Scientist: The target is peroxiredoxin AHP1 from Saccharomycetaceae: MSDLVNKKFPAGDYKFQYIAISQSDADSESCKMPQTVEWSKLISENKKVIITGAPAAFSPTCTVSHIPGYINYLDELVKEKEVDQVIVVTVDNPFANQAWAKSLGVKDTTHIKFASDPGCAFTKSIGFELAVGDGVYWSGRWAMVVENGIVTYAAKETNPGTDVTVSSVESVLAHL

The starting antibody Fv, numbered sequentially along each chain, is: VH: QITLKESGPTLVKPTQTLTLTCTFSGFGMTKGVIGVSWIRQPPGKALEWLASIGGKDSKDYNPSLKSRLTVTKDTSKNQVVLTMTNMDPVDTATYYCARIFQTIFDYWGQGTLVTVSS VL: DIQMTQSPSSLSTSVGDRVTITCRASQDISELLAWYQQKPGKAPKLLIYDADELQSGVASRFSGSGSGTDFTFTISSLQPEDVATYFCQQTLPQPYTFGQGTKLEIK

Co-folded model of the target and the binder:
Amino acid sequence: MSDLVNKKFPAGDYKFQYIAISQSDADSESCKMPQTVEWSKLISENKKVIITGAPAAFSPTCTVSHIPGYINYLDELVKEKEVDQVIVVTVDNPFANQAWAKSLGVKDTTHIKFASDPGCAFTKSIGFELAVGDGVYWSGRWAMVVENGIVTYAAKETNPGTDVTVSSVESVLAHL
Amino acid sequence: QITLKESGPTLVKPTQTLTLTCTFSGFGMTKGVIGVSWIRQPPGKALEWLASIGGKDSKDYNPSLKSRLTVTKDTSKNQVVLTMTNMDPVDTATYYCARIFQTIFDYWGQGTLVTVSS
Amino acid sequence: DIQMTQSPSSLSTSVGDRVTITCRASQDISELLAWYQQKPGKAPKLLIYDADELQSGVASRFSGSGSGTDFTFTISSLQPEDVATYFCQQTLPQPYTFGQGTKLEIK
């Protein structure tokens, strides 16, 4: 567990972008524009938030092993565990993240958002980045639960290329 | 402008069930981070948090009392109801409802004294 | 459960005096602490949250400080209307717990 646990969520002035998907356009190639969201506003408006970071959109481990779990359990998370938002974070641009969300079967972004972290800024601020060389950073593989603005779970994978353990939906569910 | 008011019986016999109603105004319970909580204060003792209910019907209970407590809401009436079973003389206290924002009680009702005796 | 211990349990001072009340948590609660004022026969009123953030509409003579386990509440210049019981609340894990209170009186 990270030293972030039992502390206020470190929102700072960081923001993310995502592109909404609604049921009416889930199967279309619509070109909606990105929305900018302040982390502080998201946390102040949502009682229970799950955040999970992944190194890259469309990569094999992210697409097969990690993120599908959160999508498959989304109804249970929302209805039984009272989770308001699941936020999937990568450093990819918001158009790539939206396309990835659609390819994974996301029809509606009401309770799950695929967030672009520009410059890896937020992810680096919490120490969950992955250095890929030459001053370039991706997100690591991690999960966090925020309840009433307080971090109650935070863990990152030591081997983010292959491992989905502490970042898995199963590990988050066991904590909830 | 934000107000909360407790109502219910002031005298309850041991073993009976207490039902208290909190009627509030000046805010809505549309977001999960905003809710209503029940807190009690026995005479001369510290405040004790009992339960909270949020805008999306999320409920939290003090674990030491959870088996005796039920909190519900009727947002059409701006009311929150606390039910506490198997009352005992040690439960004599002033019962408050308060608005909770995340973890902080920012507006309180005036409280109602509930006495538990034969 | 996190125990909150206040000191002193009561104090009596003069108008214009600086008042200091302390609150100690049984474990590290970061900055997640609130202070309340409760006048006799009245509802509690939130004064300070997150250890040092003044609630809207609260007089600037009230302040708070601290982090971890040790917290301080200060009234810079006591006014007659400040006669009350003051208590802290930890806002970190449920169950939310309160200090036993400090009764403040004027000589």
């Amino acid at each position: 567990m990270s030293d972030l646990v039992n502390k206020k969520f470190p929102a700072g002035d960081y923001k993310f972008q995502y592109i909404a998907i609604s049921q009416s356009d889930a199967d279309s190639e619509s070109c909606k524009m990105p929305q900018t969201v302040e982390w502080s506003k998201l946390i102040s408006e949502n009682k229970k938030v799950i955040i999970t970071g992944a190194p890259a959109a469309f990569s094999p481990t992210c697409t097969v092993s990690h993120i599908p779990g959160y999508i498959n359990y989304l109804d249970e998370l929302v209805k039984e565990k009272e989770v308001d938002q699941v936020i999937v974070v990568t450093v990819d641009n918001p158009f790539a993240n939206q396309a990835w969300a659609k390819s994974l079967g996301v029809k509606d972004t009401t309770h799950i958002k695929f967030a672009s972290d520009p410059g890896c800024a937020f992810t680096k601020s919490i120490g969950f980045e992955l250095a890929v060389g030459d001053g370039v950073y991706w997100s690591g593989r991690w999960a966090m639960v925020v309840e009433n603005g307080i971090v109650t779970y935070a863990a990152k994978e030591t081997n983010p290329g292959t491992d989905v353990t502490v970042s898995s939906v199963e590990s988050v569910l066991a904590h909830l | 402008q934000i107000t909360l008011k407790e109502s219910g019986p002031t005298l309850v016999k041991p073993t009976q069930t207490l039902t208290l109603t909190c009627t509030f105004s000046g805010f809505g319970m549309t977001k999960g981070v905003i809710g209503v909580s029940w807190i009690r204060q026995p005479p001369g003792k510290a405040l004790e948090w009992l339960a909270s209910i949020g805008g999306k019907d999320s409920k939290d209970y003090n674990p030491s009392l959870k088996s005796r407590l039920t909190v519900t809401k009727d947002t059409s009436k701006n009311q929150v109801v606390l039910t506490m079973t198997n009352m005992d003389p040690v439960d004599t206290a002033t019962y408050y409802c308060a608005r909770i924002f995340q973890t902080i009680f920012d507006y309180w009702g005036q409280g109602t004294l509930v006495t538990v005796s034969s | 459960d996190i125990q909150m211990t206040q000191s002193p349990s009561s104090l009596s001072t003069s108008v214009g005096d600086r008042v200091t009340i302390t609150c100690r948590a049984s474990q590290d609660i970061s900055e997640l602490l609130a202070w309340y004022q409760q006048k006799p026969g009245k509802a509690p009123k939130l004064l300070i949250y997150d250890a040092d953030e003044l609630q809207s509409g609260v007089a600037s003579r009230f302040s708070g400080s601290g982090s971890g386990t040790d917290f301080t509440f200060t009234i810079s210049s006591l006014q007659p209307e400040d006669v009350a019981t003051y208590f802290c609340q930890q806002t970190l894990p449920q169950p939310y717990t309160f200090g036993q209170g400090t009764k403040l009186e004027i000589k």

Colleague: All structures and binding changes here are computational predictions, not observations.

Scientist: What happens with VH aspartate 60 to glutamine and VH glutamine 102 to methionine?

Colleague: VH Asp60 forms a salt bridge with target Lys47, while VH Gln102 hydrogen-bonds to the target's Ile43 backbone and rests against its Asn148. Predicted binding is much weaker. No reliable pose emerges, perhaps because both polar links are removed.

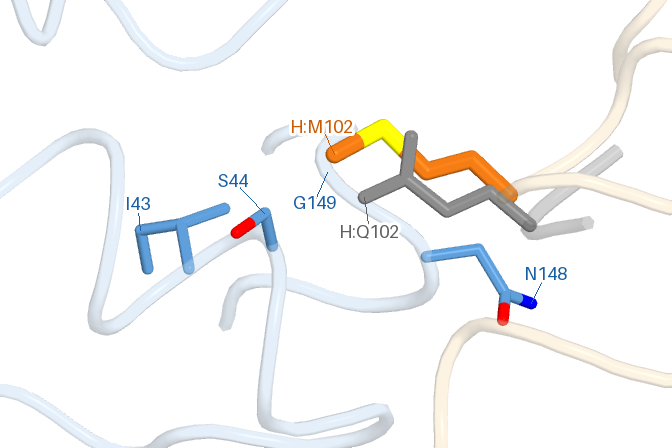
VH glutamine 102 to methionine, old side chain gray and new orange, with target Ile43 and Asn148 in blue. Each close-up shows one of several predicted models, with close polar atoms joined by dashes; only those that persist from model to model count as bonds in the text.

Scientist: And VH threonine 103 to leucine with VL glutamate 31 to proline?

Colleague: The threonine lies against target Asn148, and the glutamate grazes target Lys8. This mutant is expected to be a far weaker binder. Its placement is uncertain, so contacts cannot say why.

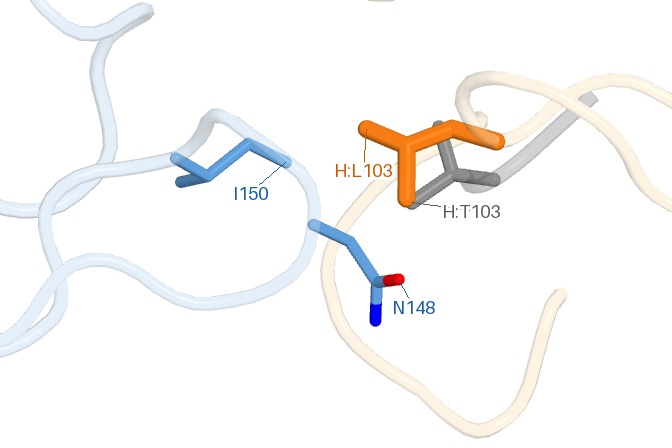
VH threonine 103 to leucine, overlaid on the earlier pose, near target Asn148 and Ile150.

Scientist: What about VH valine 33 to alanine and VH glutamine 102 to asparagine?

Colleague: The valine covers target Ser44 through Lys47, and the glutamine holds target Ile43 and Asn148. Predicted binding is much weaker, with no dependable pose. Shortening both may leave this interface too little support.

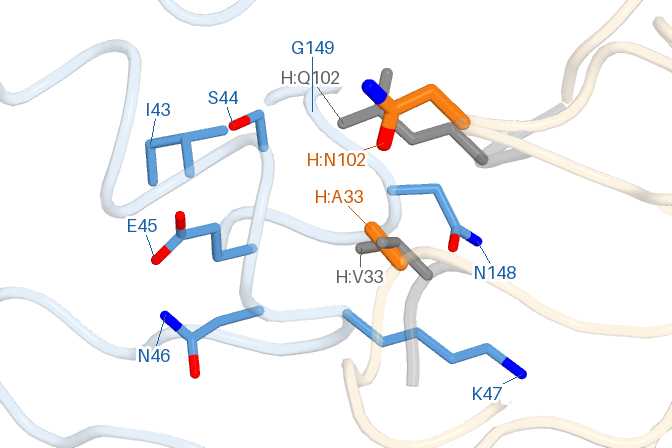
VH valine 33 to alanine and glutamine 102 to asparagine, beside target Ile43 through Lys47.

Scientist: VH lysine 59 to tyrosine, with VL glutamate 31 to tryptophan?

Colleague: The lysine has no lasting target contact, and the glutamate only brushes target Lys8. A far weaker binder is expected. Without a trustworthy pose, the cause remains open.

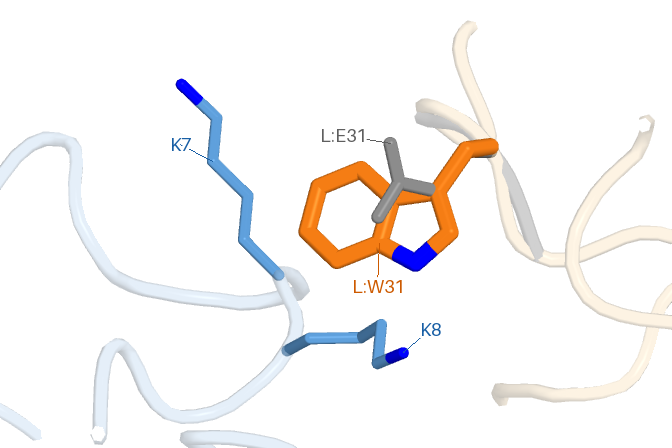
VL glutamate 31 to tryptophan, overlaid on the earlier pose, near target Lys7 and Lys8.

Scientist: Suppose VH takes glycine 32 to serine, glycine 54 to tryptophan and phenylalanine 101 to histidine?

Colleague: VH Gly32 grazes target Lys47, VH Gly54 has no steady partner, and VH Phe101 skims target Ser44. Predicted binding is much stronger, making this the template for further swaps.

The serine hydrogen-bonds to the target's Lys47 backbone and Asp84, the tryptophan lies against that lysine, and the histidine bonds to the target's Ser44 backbone. VH Ser58 switches from target Lys47 to Glu82, and VH Asp60 loses its salt bridge. The added contacts probably outweigh that loss, though no single swap can be credited.

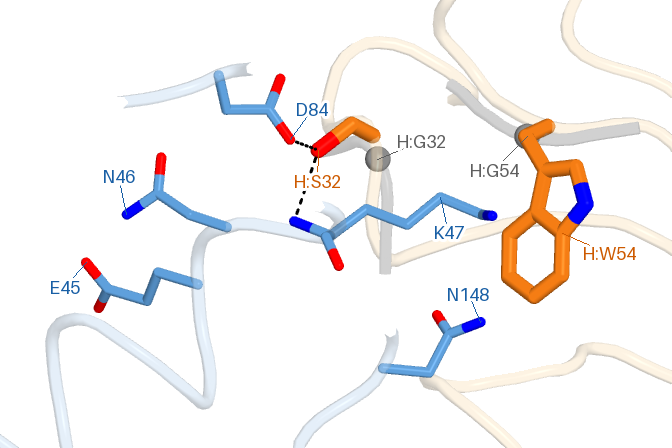
VH glycine 32 to serine and glycine 54 to tryptophan, with target Lys47 and Asp84.

Scientist: How about VH histidine 101 to serine and VH glutamine 102 to aspartate?

Colleague: They bond to the target backbone at Ser44 and Ile43, respectively. The mutant is expected to be a much weaker binder and has no reliable pose. Serine may be too short, and aspartate cannot donate a hydrogen bond as glutamine can.

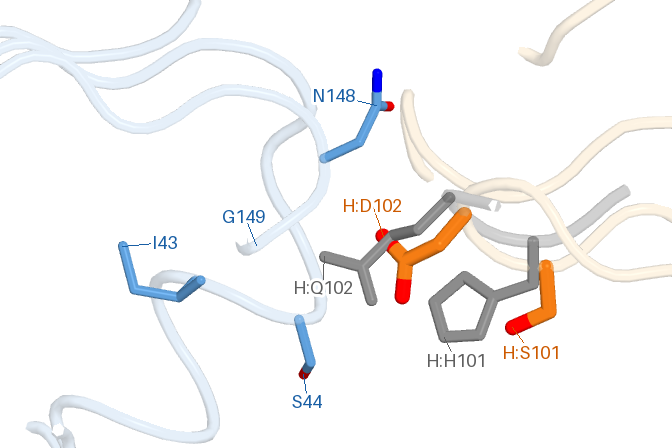
VH histidine 101 to serine and glutamine 102 to aspartate, near target Ile43 and Ser44.

Scientist: And VH serine 32 to asparagine with VL serine 30 to arginine?

Colleague: VH Ser32 bonds to target Lys47 and Asp84; VL Ser30 brushes target Asn6 and Lys7. Predicted binding is far weaker. The asparagine loses those hydrogen bonds, while the arginine bonds to the target's Val5 backbone but brings positive charge near its Lys7. Either swap could be responsible.

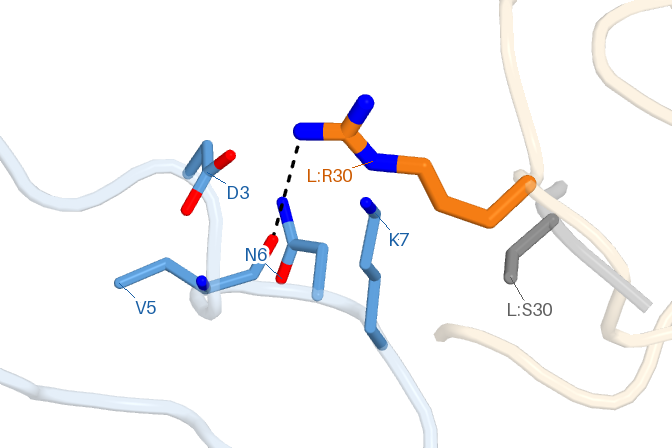
VL serine 30 to arginine, beside target Val5, Asn6 and Lys7.

Scientist: What of valine 33 to tyrosine, tryptophan 54 to aspartate and aspartate 60 to glutamine, all in VH?

Colleague: The valine contacts target Glu45 through Lys47, the tryptophan rests on that lysine, and the aspartate grazes it. A much weaker binder is expected. VH Asp54 gains a salt bridge to target Lys47, but VH Ser32, Lys56 and Ser58 lose links to the target's Lys47 backbone, Asp84 and Glu82, respectively. That disruption plausibly outweighs the gains.

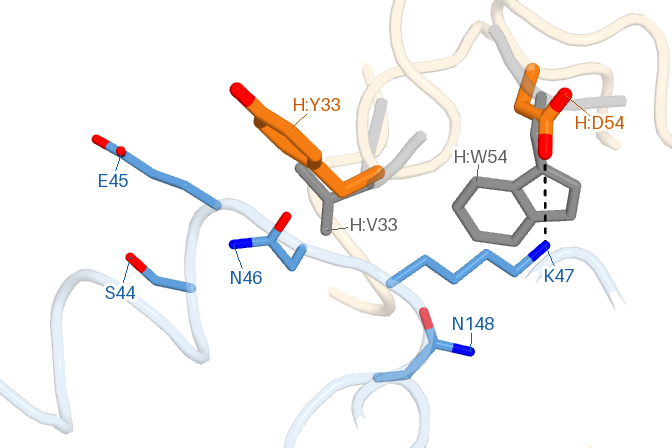
VH valine 33 to tyrosine and tryptophan 54 to aspartate, with target Glu45 through Lys47.

Scientist: What does VH valine 33 to alanine do alone?

Colleague: The valine still sits against target Glu45 through Lys47. Predicted binding is stronger, and this becomes the template. The alanine makes a backbone-to-backbone hydrogen bond with target Glu45, VH Lys31 settles against that glutamate, and VH Asp60 regains its bridge to target Lys47. A smaller side chain probably lets the loop come closer.

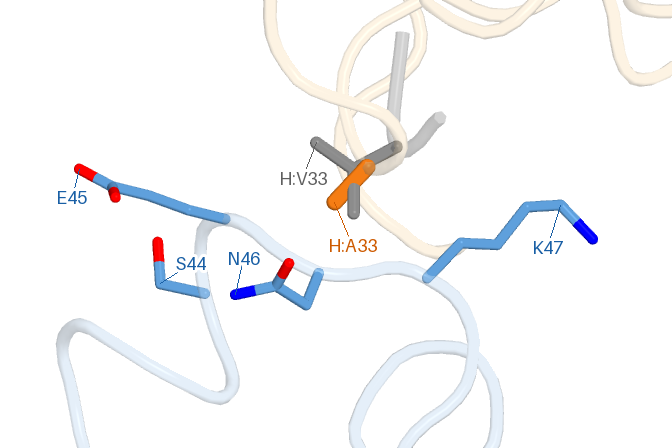
VH valine 33 to alanine, beside target Ser44 through Lys47.

Scientist: VL threonine 91 to glutamine and VL proline 93 to arginine?

Colleague: The threonine just reaches target Ile150; the proline has no stable contact. The mutant is expected to be a stronger binder, so both swaps enter the template. The glutamine and arginine only graze target Ile150 and Asn6, respectively, and VL Leu92 loses its packing against target Ile150. These contacts don't explain the gain.

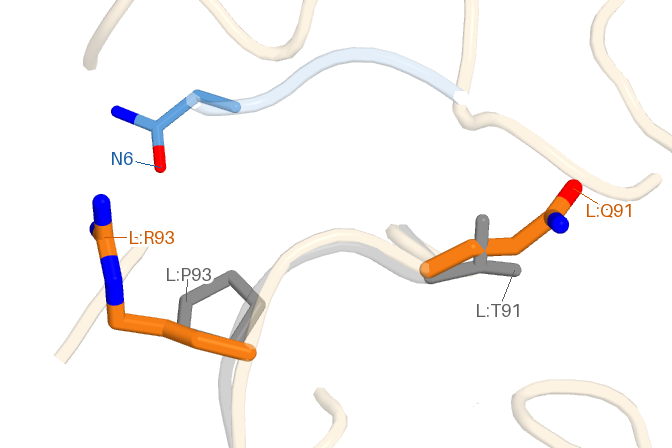
VL threonine 91 to glutamine and proline 93 to arginine, near target Asn6.

Scientist: How do VH lysine 31 to serine, VH threonine 103 to valine and VL serine 30 to arginine fare?

Colleague: The lysine forms a salt bridge with target Glu45, the threonine skims target Asn148 and Ile150, and the serine brushes target Asn6 and Lys7. Predicted binding is weaker. VH Ser31 bonds to target Glu45's backbone and VH Val103 meets target Asn148, but the salt bridge and VH Ala33's backbone bond disappear. The arginine again approaches target Lys7, so repulsion may contribute.

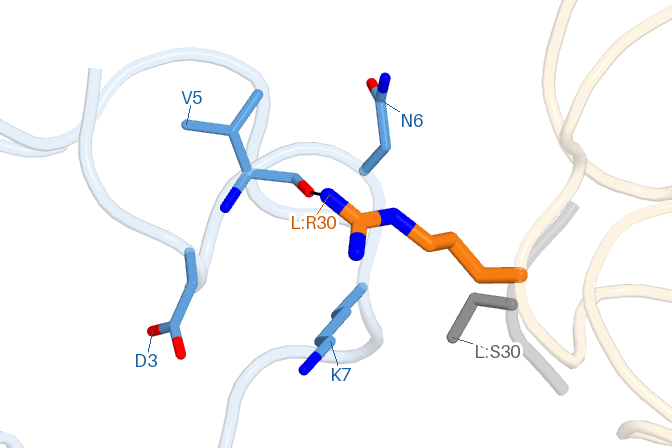
VL serine 30 to arginine, with target Val5, Asn6 and Lys7.

Scientist: And VH alanine 33 to asparagine with VH glutamine 102 to tyrosine?

Colleague: They bond to the target backbone at Glu45 and Ile43, respectively. This is expected to be a far weaker binder. The tyrosine spreads across target Ile43, Ser44, Asn148 and Gly149, but the asparagine bonds to target Ser44 instead of Glu45, and VH His101 loses its hydrogen bonds. Added bulk may displace the loops.

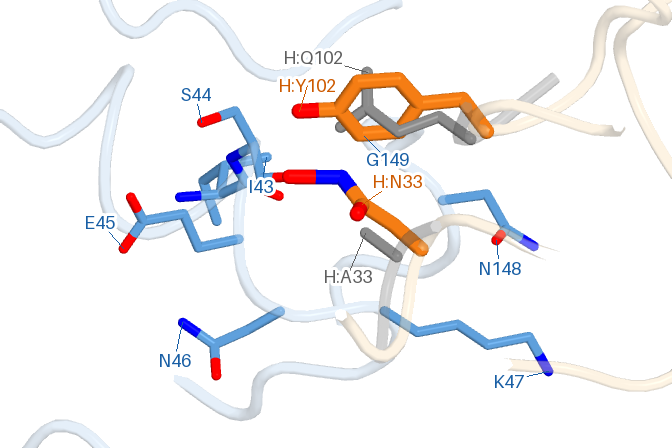
VH alanine 33 to asparagine and glutamine 102 to tyrosine, near target Ile43 through Lys47 and Asn148.

Scientist: What about VH serine 32 to arginine and VL arginine 93 to leucine?

Colleague: The serine links target Lys47 and Asp84, while the arginine grazes target Asn6. Predicted binding comes out weaker. VH Arg32 gains a salt bridge to target Asp84 and a backbone bond to target Glu45, but loses the Lys47 bond; the leucine finds no steady partner. Serine may fit better, though the VL swap could also matter.

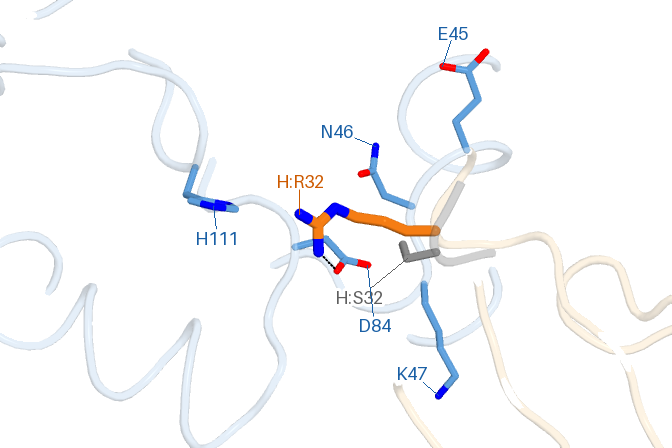
VH serine 32 to arginine, with target Glu45, Lys47 and Asp84.

Scientist: VH glutamine 102 to histidine, together with VL leucine 32 to methionine?

Colleague: The glutamine holds target Ile43 and Asn148; the leucine rests on target Ile150. Predicted binding is about unchanged, so the template stays. Histidine keeps the backbone bond, and methionine keeps target Ile150 while reaching Lys8, suggesting both fill the old roles.

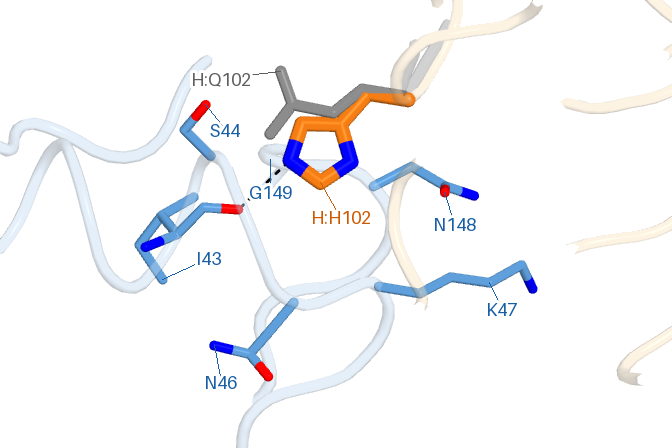
VH glutamine 102 to histidine, beside target Ile43, Ser44 and Asn148.

Scientist: And VH alanine 33 to arginine with VL leucine 92 to tyrosine?

Colleague: The alanine nestles against target Glu45 and Asn46, the leucine against target Asn6. A much weaker binder is expected, with no convincing pose. Arginine may be too large there, but its effect isn't isolated.

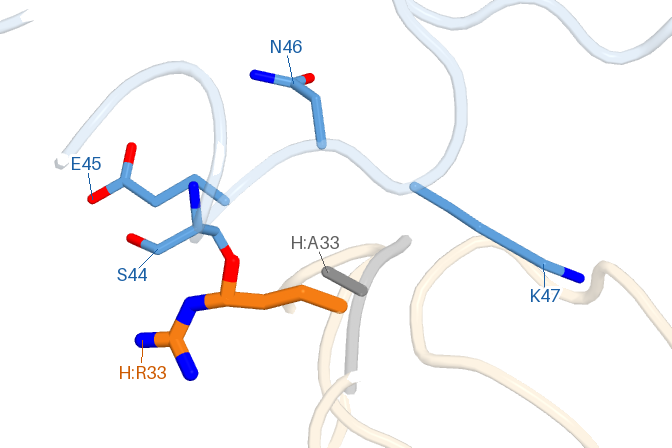
VH alanine 33 to arginine, near target Ser44 through Lys47.

Scientist: What does VH glutamine 102 to asparagine do alone?

Colleague: The glutamine bonds to the target's Ile43 backbone and touches its Asn148. Predicted binding is about the same, and the template stays. Asparagine preserves both contacts, which probably suffices. Pairing it with VH Ala33 gives much weaker predicted binding in the starting design, so tolerance seems to depend on the surrounding interface.

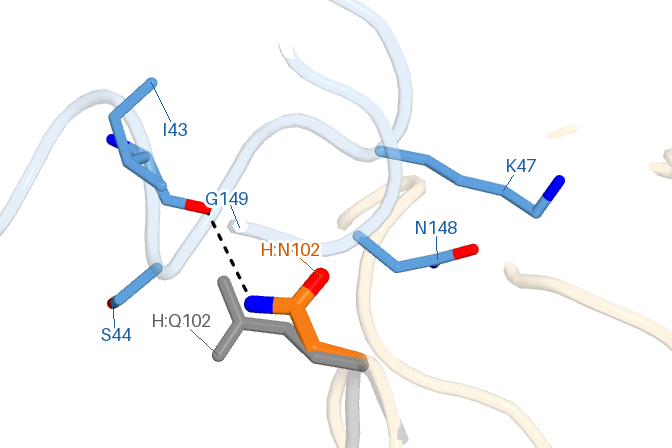
VH glutamine 102 to asparagine, with target Ile43 and Asn148.

Scientist: Which design ranks highest overall?

Colleague: The template carrying VH Ser32, Ala33, Trp54 and His101 with VL Gln91 and Arg93, expected to be a much stronger binder than the start: VH: QITLKESGPTLVKPTQTLTLTCTFSGFGMTKSAIGVSWIRQPPGKALEWLASIWGKDSKDYNPSLKSRLTVTKDTSKNQVVLTMTNMDPVDTATYYCARIHQTIFDYWGQGTLVTVSS VL: DIQMTQSPSSLSTSVGDRVTITCRASQDISELLAWYQQKPGKAPKLLIYDADELQSGVASRFSGSGSGTDFTFTISSLQPEDVATYFCQQQLRQPYTFGQGTKLEIK

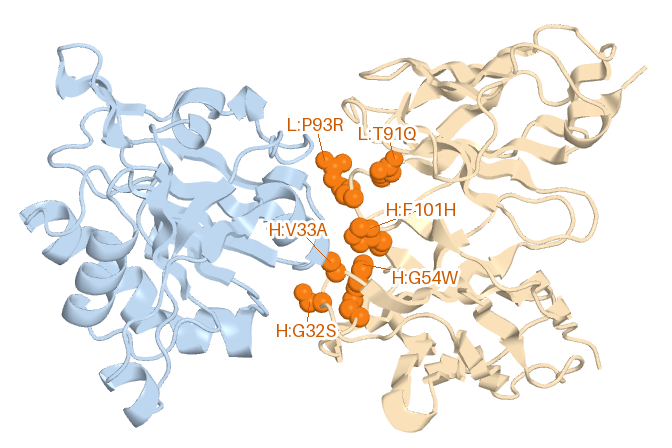
The final complex, target pale blue and binder pale orange, with side chains that differ from the start as orange spheres.

Scientist: So what does this target want from a binder?

Colleague: The predictions favor hydrogen bonds to its backbone between Ile43 and Lys47, made by small residues at VH 32 and 33, histidine at VH 101, and an amide or histidine at VH 102. Complementary charges surround these: VH Lys31 with target Glu45, VH Asp60 with target Lys47, and VL Asp50 with target Lys8. Hydrophobic VH Trp54, VL Leu32 and VL Leu92 cover target Lys47, Ile150 and Asn6, respectively.

Judging from combined swaps, the predictions disfavor bulk at VH 32 or 33, positive charge beside target Lys7, and new contacts gained at the expense of the existing backbone bonds.